The target was a MADF domain-containing protein from Cucujiformia.

Target sequence: MSFLFTEKLIELVKKYPILYDLGNPDYKNIRKRDKIWDQIGAELNESGEEVKKRWKNLRDSYAKYLKCIKTKTGQSAKKNYSKWQWASLMEPFKPFLAFAKTDSNITGQWSC

Starting minibinder: SEDELYALIESIFDSFFDLLVSRISRIRARVAAVAASSGSEEVNAAEAKAEEQINGLLNRHDDFTDMLDKLLNEVDERKARRAQ

The predicted pose of the binder on its target:
Amino acid sequence: MSFLFTEKLIELVKKYPILYDLGNPDYKNIRKRDKIWDQIGAELNESGEEVKKRWKNLRDSYAKYLKCIKTKTGQSAKKNYSKWQWASLMEPFKPFLAFAKTDSNITGQWSC
Amino acid sequence: SEDELYALIESIFDSFFDLLVSRISRIRARVAAVAASSGSEEVNAAEAKAEEQINGLLNRHDDFTDMLDKLLNEVDERKARRAQ
Repeated sequence: MSFLFTEKLIELVKKYPILYDLGNPDYKNIRKRDKIWDQIGAELNESGEEVKKRWKNLRDSYAKYLKCIKTKTGQSAKKNYSKWQWASLMEPFKPFLAFAKTDSNITGQWSC
Repeated sequence: SEDELYALIESIFDSFFDLLVSRISRIRARVAAVAASSGSEEVNAAEAKAEEQINGLLNRHDDFTDMLDKLLNEVDERKARRAQ
């Protein structure tokens, strides 16, 4: 599976917040989400089920990547962690997997 | 009837969705408490654990939603056969 396939998958998912944003008003519309997965699959010459599985694997890998860079001390700072091939493309999803945000703040106030 | 089955599936999804949102909210609150009272090493560890927990919840919710989708398709098939 090539770089182009994974890059295109990430960009297609990004187009449809219904797939990852729990605040999306249609998030609970199971059929609408499955139709969009089928559409993404058709664009990538795969089933909707297969592209959904690949997305779950990317999300798992991104969570592992984030854990590695947060718990790594700096001892052997590794280019592998800072160079995970998909880290830049996955960064827009971070608020939905981590802490979004946001506030600036202040103590006591959580922000990312 | 098929309409009753659709309503039941929707109700089950709503309950599990509310549970998912509540669990994520509690995880975020725990990290916020750590951030308010701890140094950066403790905050990084809490964030890393929370991110792993949230991803696991999303995976289980996706698996559950896939199961409900299969049930919806079965109800569709029953309805289509009765209409023939």

All structures and outcomes described here were computed, and none has been tested by experiment.

The first mutant carried L58V in the binder's second helix, where Leu58 rested against target Leu22. The replacement left the predicted hold on the target looser than that of the starting design. Valine only grazed target Tyr27, Arg59 and Ala98, so it was probably too short to fill the space.

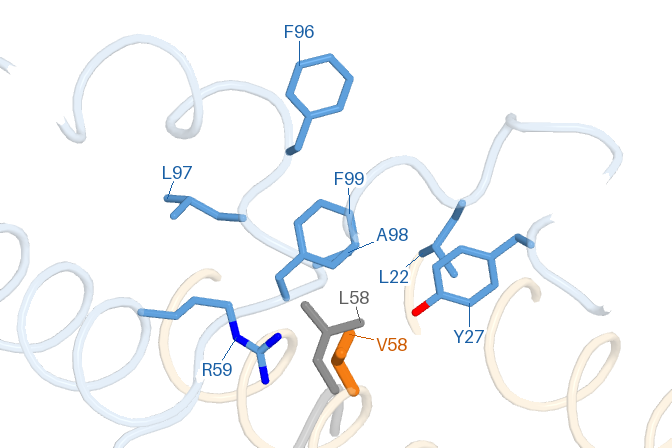
L58V near target Leu22, Tyr27 and Arg59, with the old side chain in gray, the new one in orange and target residues in blue. The close-ups each come from a single predicted structure, whose polar contacts are dashed; the description keeps to bonds found in a majority of the models.

A48Q, in the same helix, replaced an alanine that lay against target Lys70. It would seem to have lowered predicted affinity relative to the start. Glutamine merely brushed target Lys70 and Thr71, apparently giving up a close fit without finding a polar partner.

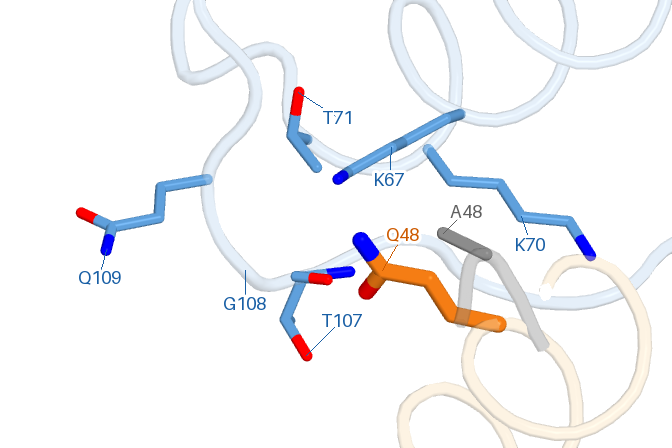
A48Q beside target Lys67, Lys70 and Thr71.

N55W removed a second-helix asparagine that hydrogen-bonded to target Arg59 and Asp60 and touched Ala63. Benchmarked against the starting design, the mutant ranked lower for predicted binding. Tryptophan packed against target Arg59, Tyr62, Ala63 and Leu97, but that surface seemingly could not repay the lost hydrogen bonds.

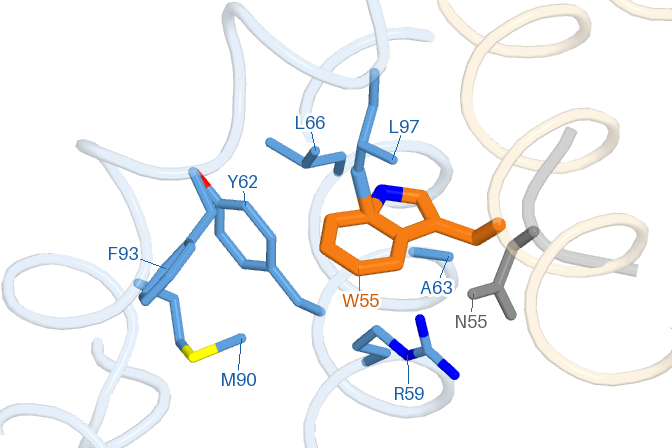
N55W among target Arg59, Tyr62, Ala63 and Leu97.

In the first helix, I24M changed an isoleucine that only just reached target Leu22. Relative to the start, it seemed to favor complex formation in the model, and this mutant became the current lead. Methionine itself made only glancing contact with target Leu22 and Phe96, while binder Phe13, Asp14 and Glu51 gained packing on target Tyr27, Lys28 and Phe99, respectively. The more flexible side chain may have let the helices settle better.

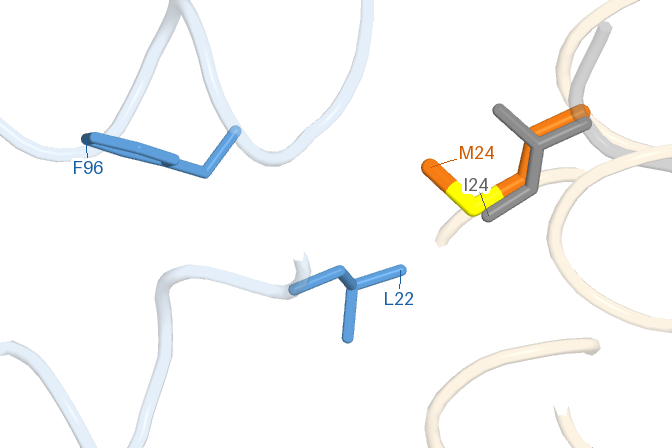
I24M with target Leu22 and Phe96.

L72P fell late in the second helix, where Leu72 lay across target Ile30 and Arg31. It likely made a far looser binder than the current lead, and no reliable complex was predicted. Proline would be expected both to remove the leucine's packing and to disturb the helix.

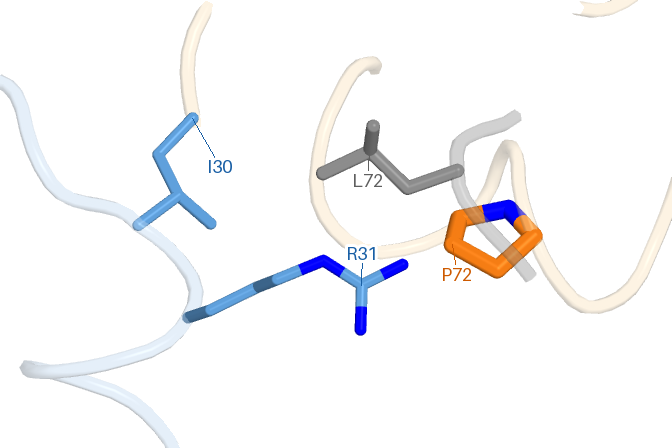
L72P next to target Ile30 and Arg31.

N59D altered the second-helix asparagine at position 59, another hydrogen-bond partner of target Arg59 and Asp60. The mutant was predicted to be a far worse binder than the current lead, and it could not be placed with confidence. Aspartate keeps the shape but cannot donate a side-chain hydrogen bond, and its charge was probably repelled by target Asp60.

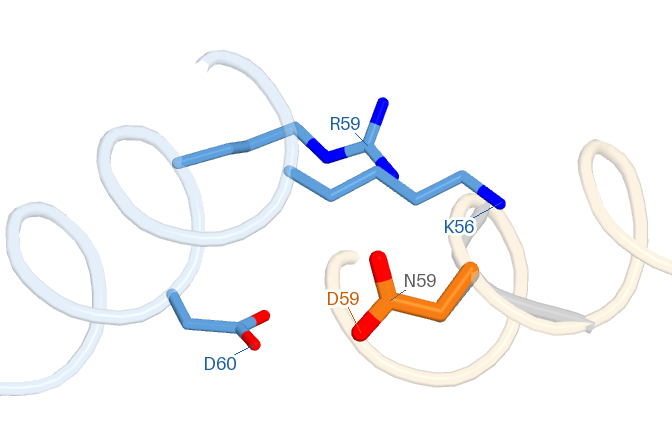
N59D overlaid on the earlier design's pose, with target Lys56, Arg59 and Asp60.

L72V put a smaller hydrophobic residue in place of the leucine on target Ile30 and Arg31. It left the modelled hold far looser than the current lead's, with no dependable binding mode. Valine is shorter and, being branched near the backbone, less suited to a helix, so either reach or helix stability may have suffered.

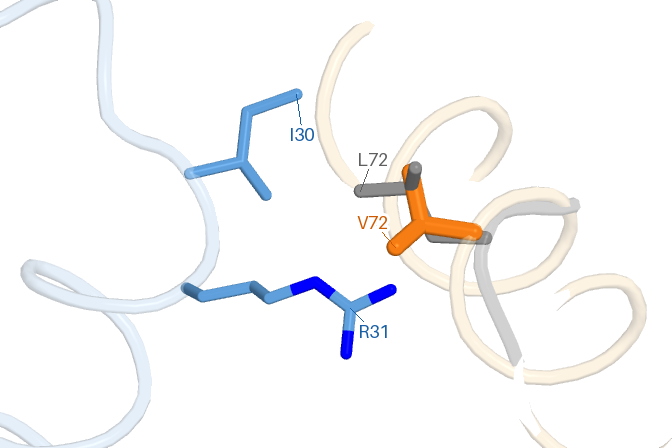
L72V superposed on the earlier design's pose, beside target Ile30 and Arg31.

D66Y replaced a second-helix aspartate that formed a salt bridge with target Lys52. Predicted affinity appeared to fall below that of the current lead. Tyrosine scarcely reached target Glu49, and the bridge from binder Asp63 to target Lys56 also disappeared, suggesting that these lysines were better served by negative charge.

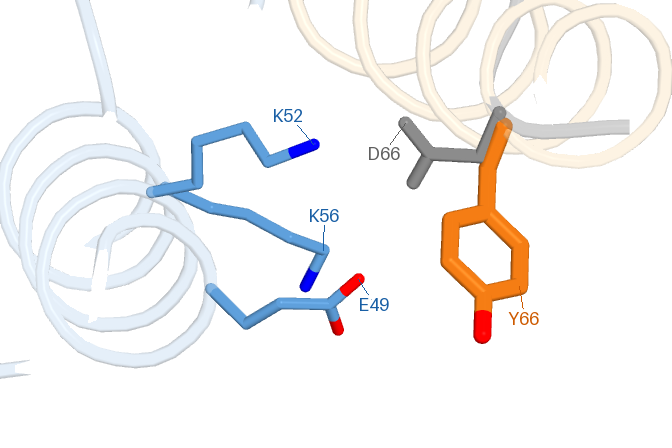
D66Y with target Glu49, Lys52 and Lys56.

L58Y enlarged binder Leu58, which in the current lead sat against target Arg59 and Leu97. Benchmarked against that lead, the mutant ranked far lower for predicted binding. Tyrosine hydrogen-bonded to the backbone of target Tyr20 and Phe96 and packed extensively, but binder Phe13, Asp14 and Leu20 lost packing on target Tyr27, Lys28 and Leu22. The ring may have won its contacts by displacing the first helix.

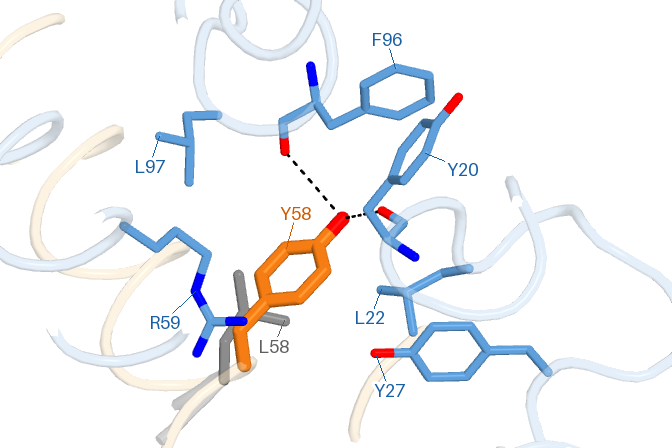
L58Y among target Tyr20, Leu22, Arg59, Phe96 and Leu97.

D66P exchanged the aspartate paired with target Lys52 for proline. Relative to the current lead, it seemed to strongly disfavor the modelled complex. Proline made no lasting target contact, and distant contacts went too, including binder Arg28's hydrogen bond to the backbone of target Ala98. Helix distortion on top of the lost charge could explain why it fared worse than tyrosine.

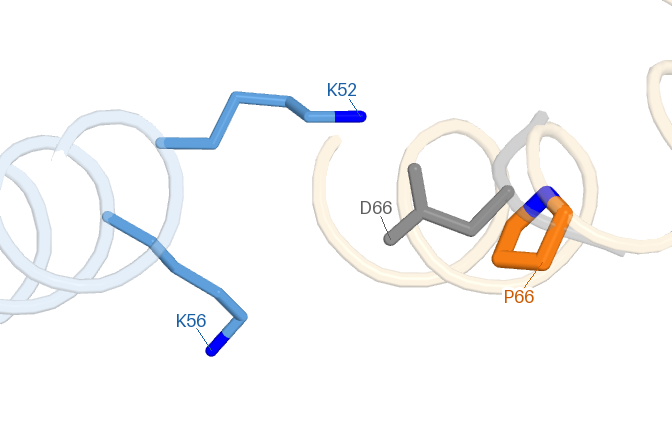
D66P beside target Lys52 and Lys56.

F17L changed a first-helix phenylalanine nestled among target loop residues Leu22, Tyr27 and Lys28. By prediction, it likely made a far looser binder than the current lead. Leucine kept target Leu22 and Tyr27 but lost Lys28, and binder Phe13 slipped off Tyr27. The broad aromatic face was probably needed to cover this loop.

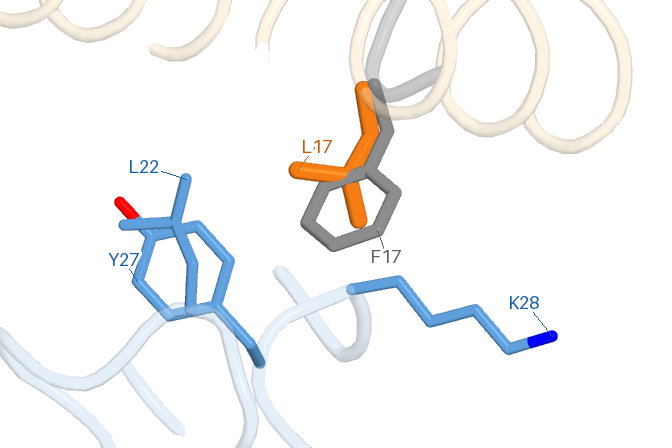
F17L with target Leu22, Tyr27 and Lys28.

E51I replaced a second-helix glutamate that lay against target Leu66, Ala98 and Phe99 and formed a salt bridge with Lys70. The mutant was computed to be a better binder than the current lead and took its place, retaining I24M. Isoleucine packed against target Ala63 and Leu66, while binder Glu47 gained packing on target Lys70. A nonpolar side chain apparently suited this patch enough to outweigh losing the salt bridge and some contacts with target Tyr27.

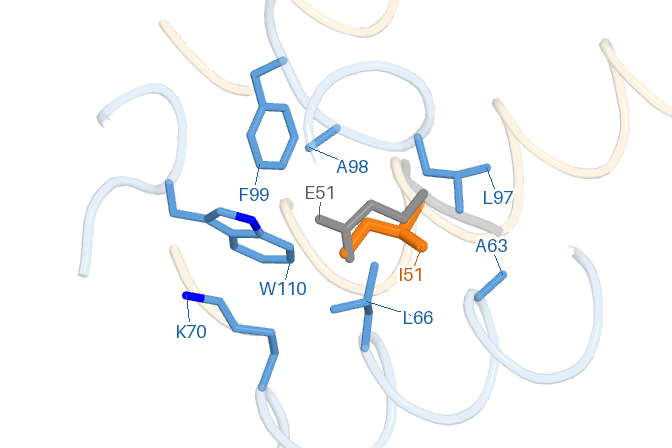
E51I among target Ala63, Leu66, Lys70 and Phe99.

N59G removed the binder side chain that hydrogen-bonded to target Arg59 and Asp60. It left the predicted hold looser than the current lead's. Glycine hardly touched target Arg59, and binder Asn55 lost its own hydrogen bond to that arginine. The penalty was milder than with aspartate, perhaps because glycine introduced no repelling charge.

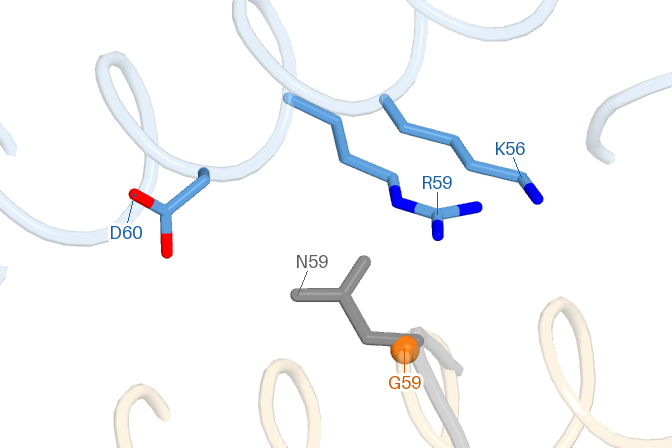
N59G near target Lys56, Arg59 and Asp60.

I54N put a polar residue where second-helix Ile54 leaned on target Leu97. It would seem to have left predicted affinity about where it was, and the current lead was kept. Asparagine hydrogen-bonded to the backbone of target Leu97, which may have offset the packing lost here and between binder Met24 and target Leu22.

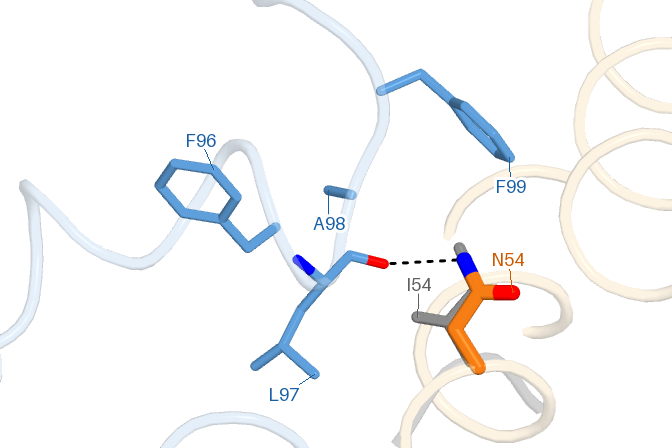
I54N alongside target Phe96, Leu97, Ala98 and Phe99.

N44D changed a binder asparagine that only skimmed target Lys70. Benchmarked against the current lead, the mutant ranked about equally for predicted binding and was not carried forward. Aspartate touched the lysine just as lightly, so the position was probably too peripheral for its charge to matter.

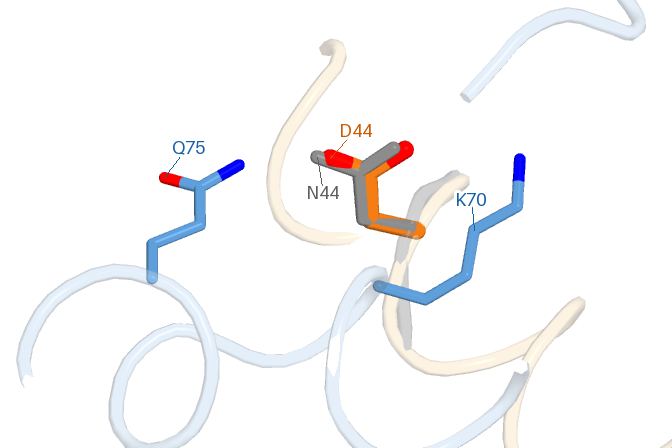
N44D with target Lys70 and Gln75.

L72D placed an acid where the binder's leucine met target Ile30 and Arg31. Relative to the current lead, it was predicted to strongly disfavor complex formation, and no trustworthy pose emerged. Any attraction to the arginine apparently could not compensate. Together with proline and valine, this pointed to a need for a long, nonpolar, helix-friendly residue.

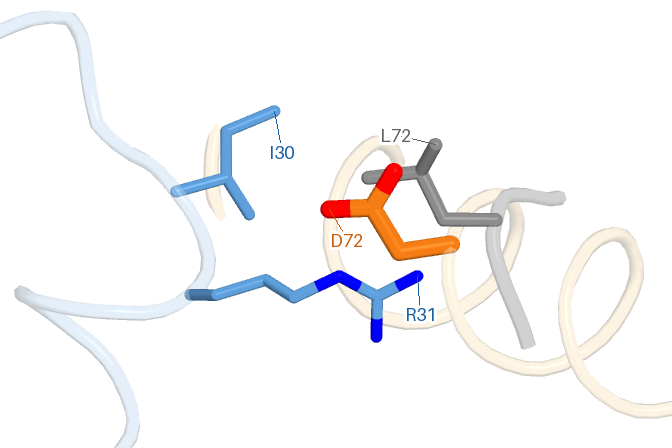
L72D overlaid on the earlier design's pose, near target Ile30 and Arg31.

M24R replaced the first-helix methionine, which by now packed against target Leu22. It likely made a far looser binder than the current lead, with no convincing complex predicted. The probable cost was burying a charge beside the nonpolar target residues Leu22 and Phe96.

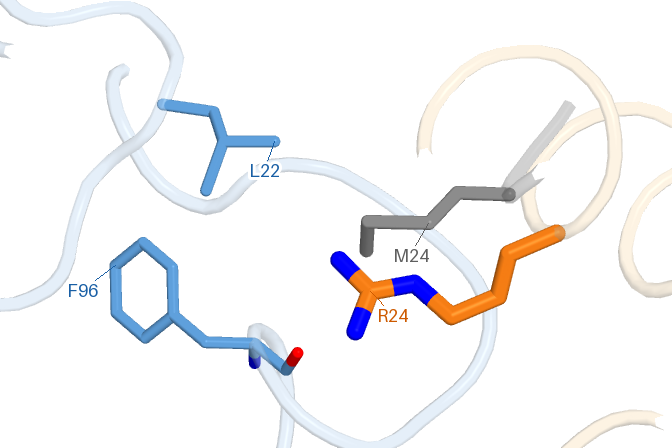
M24R superposed on the earlier design's pose, with target Leu22 and Phe96.

N55V exchanged the binder asparagine that hydrogen-bonded to target Arg59 and Asp60 and rested on Ala63 and Leu97. The mutant was predicted to be a far worse binder than the current lead, and its placement was uncertain. Like tryptophan, valine presumably forfeited those hydrogen bonds, but it had much less surface to offer in return.

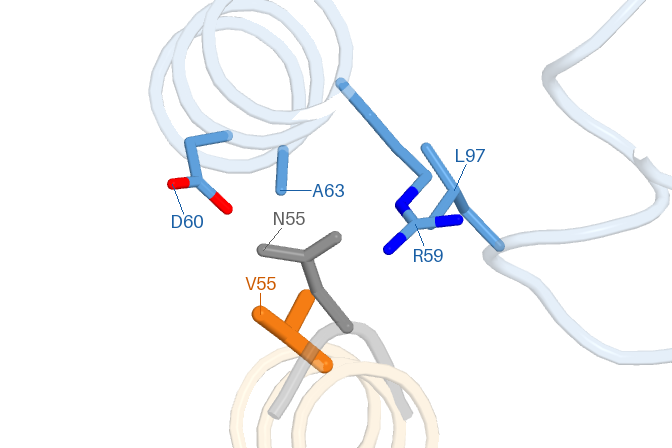
N55V overlaid on the earlier design's pose, among target Arg59, Asp60, Ala63 and Leu97.

D69S changed a second-helix aspartate that touched target Ile30 and lay close to target Asp34. It left the predicted hold tighter than the current lead's and was kept. Serine hydrogen-bonded to target Asp34, and binder His61 regained packing on target Tyr27. Trading repulsion between acids for a hydrogen bond was the likeliest reason.

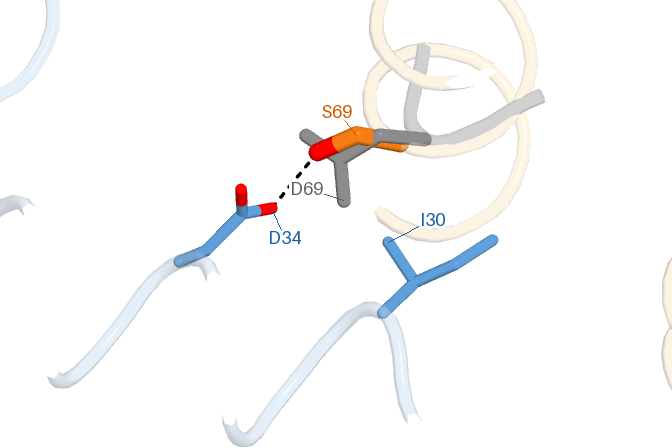
D69S beside target Ile30 and Asp34.

The best design overall combined I24M, E51I and D69S. It ranked far above the start for predicted binding, and its interface was modelled with confidence.

Final sequence: SEDELYALIESIFDSFFDLLVSRMSRIRARVAAVAASSGSEEVNAAEAKAIEQINGLLNRHDDFTDMLSKLLNEVDERKARRAQ

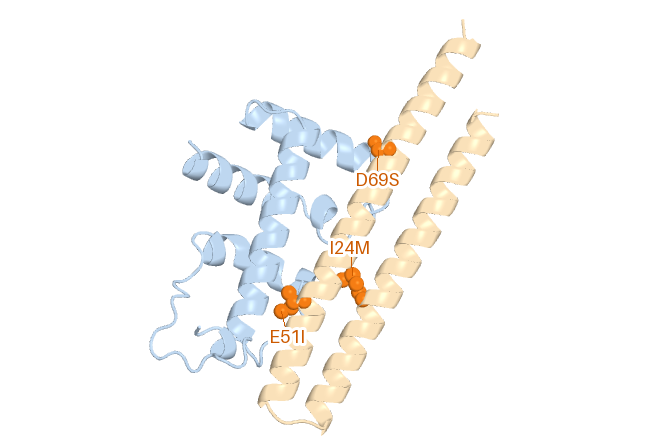
The whole final complex, with the target in pale blue, the binder in pale orange and the side chains that differ from the start as orange spheres.

Taken together, the predictions favored a binder with well-sized nonpolar side chains around a polar center. The nonpolar positions were an aromatic Phe17 on the target loop bearing Leu22, Tyr27 and Lys28, a flexible Met24 near target Leu22, Ile51 on target Ala63 and Leu66, a medium-sized Leu58 on target Arg59, and Leu72 on target Ile30 and Arg31. Among polar positions, they favored binder Asn55 and Asn59 facing target Arg59 and Asp60, an acidic Asp66 opposite target Lys52, and a neutral hydrogen-bond donor, Ser69, beside target Asp34. Binder positions 44 and 54 tolerated the replacements tried, while position 48 did better with alanine than glutamine. The predictions argued against acids facing target Asp34 or Asp60, charge at binder positions 24 or 72, proline in the second helix, shrinking binder Phe17, Leu58 or Leu72, and bulky rings at binder positions 55, 58 or 66, even where they added local contacts.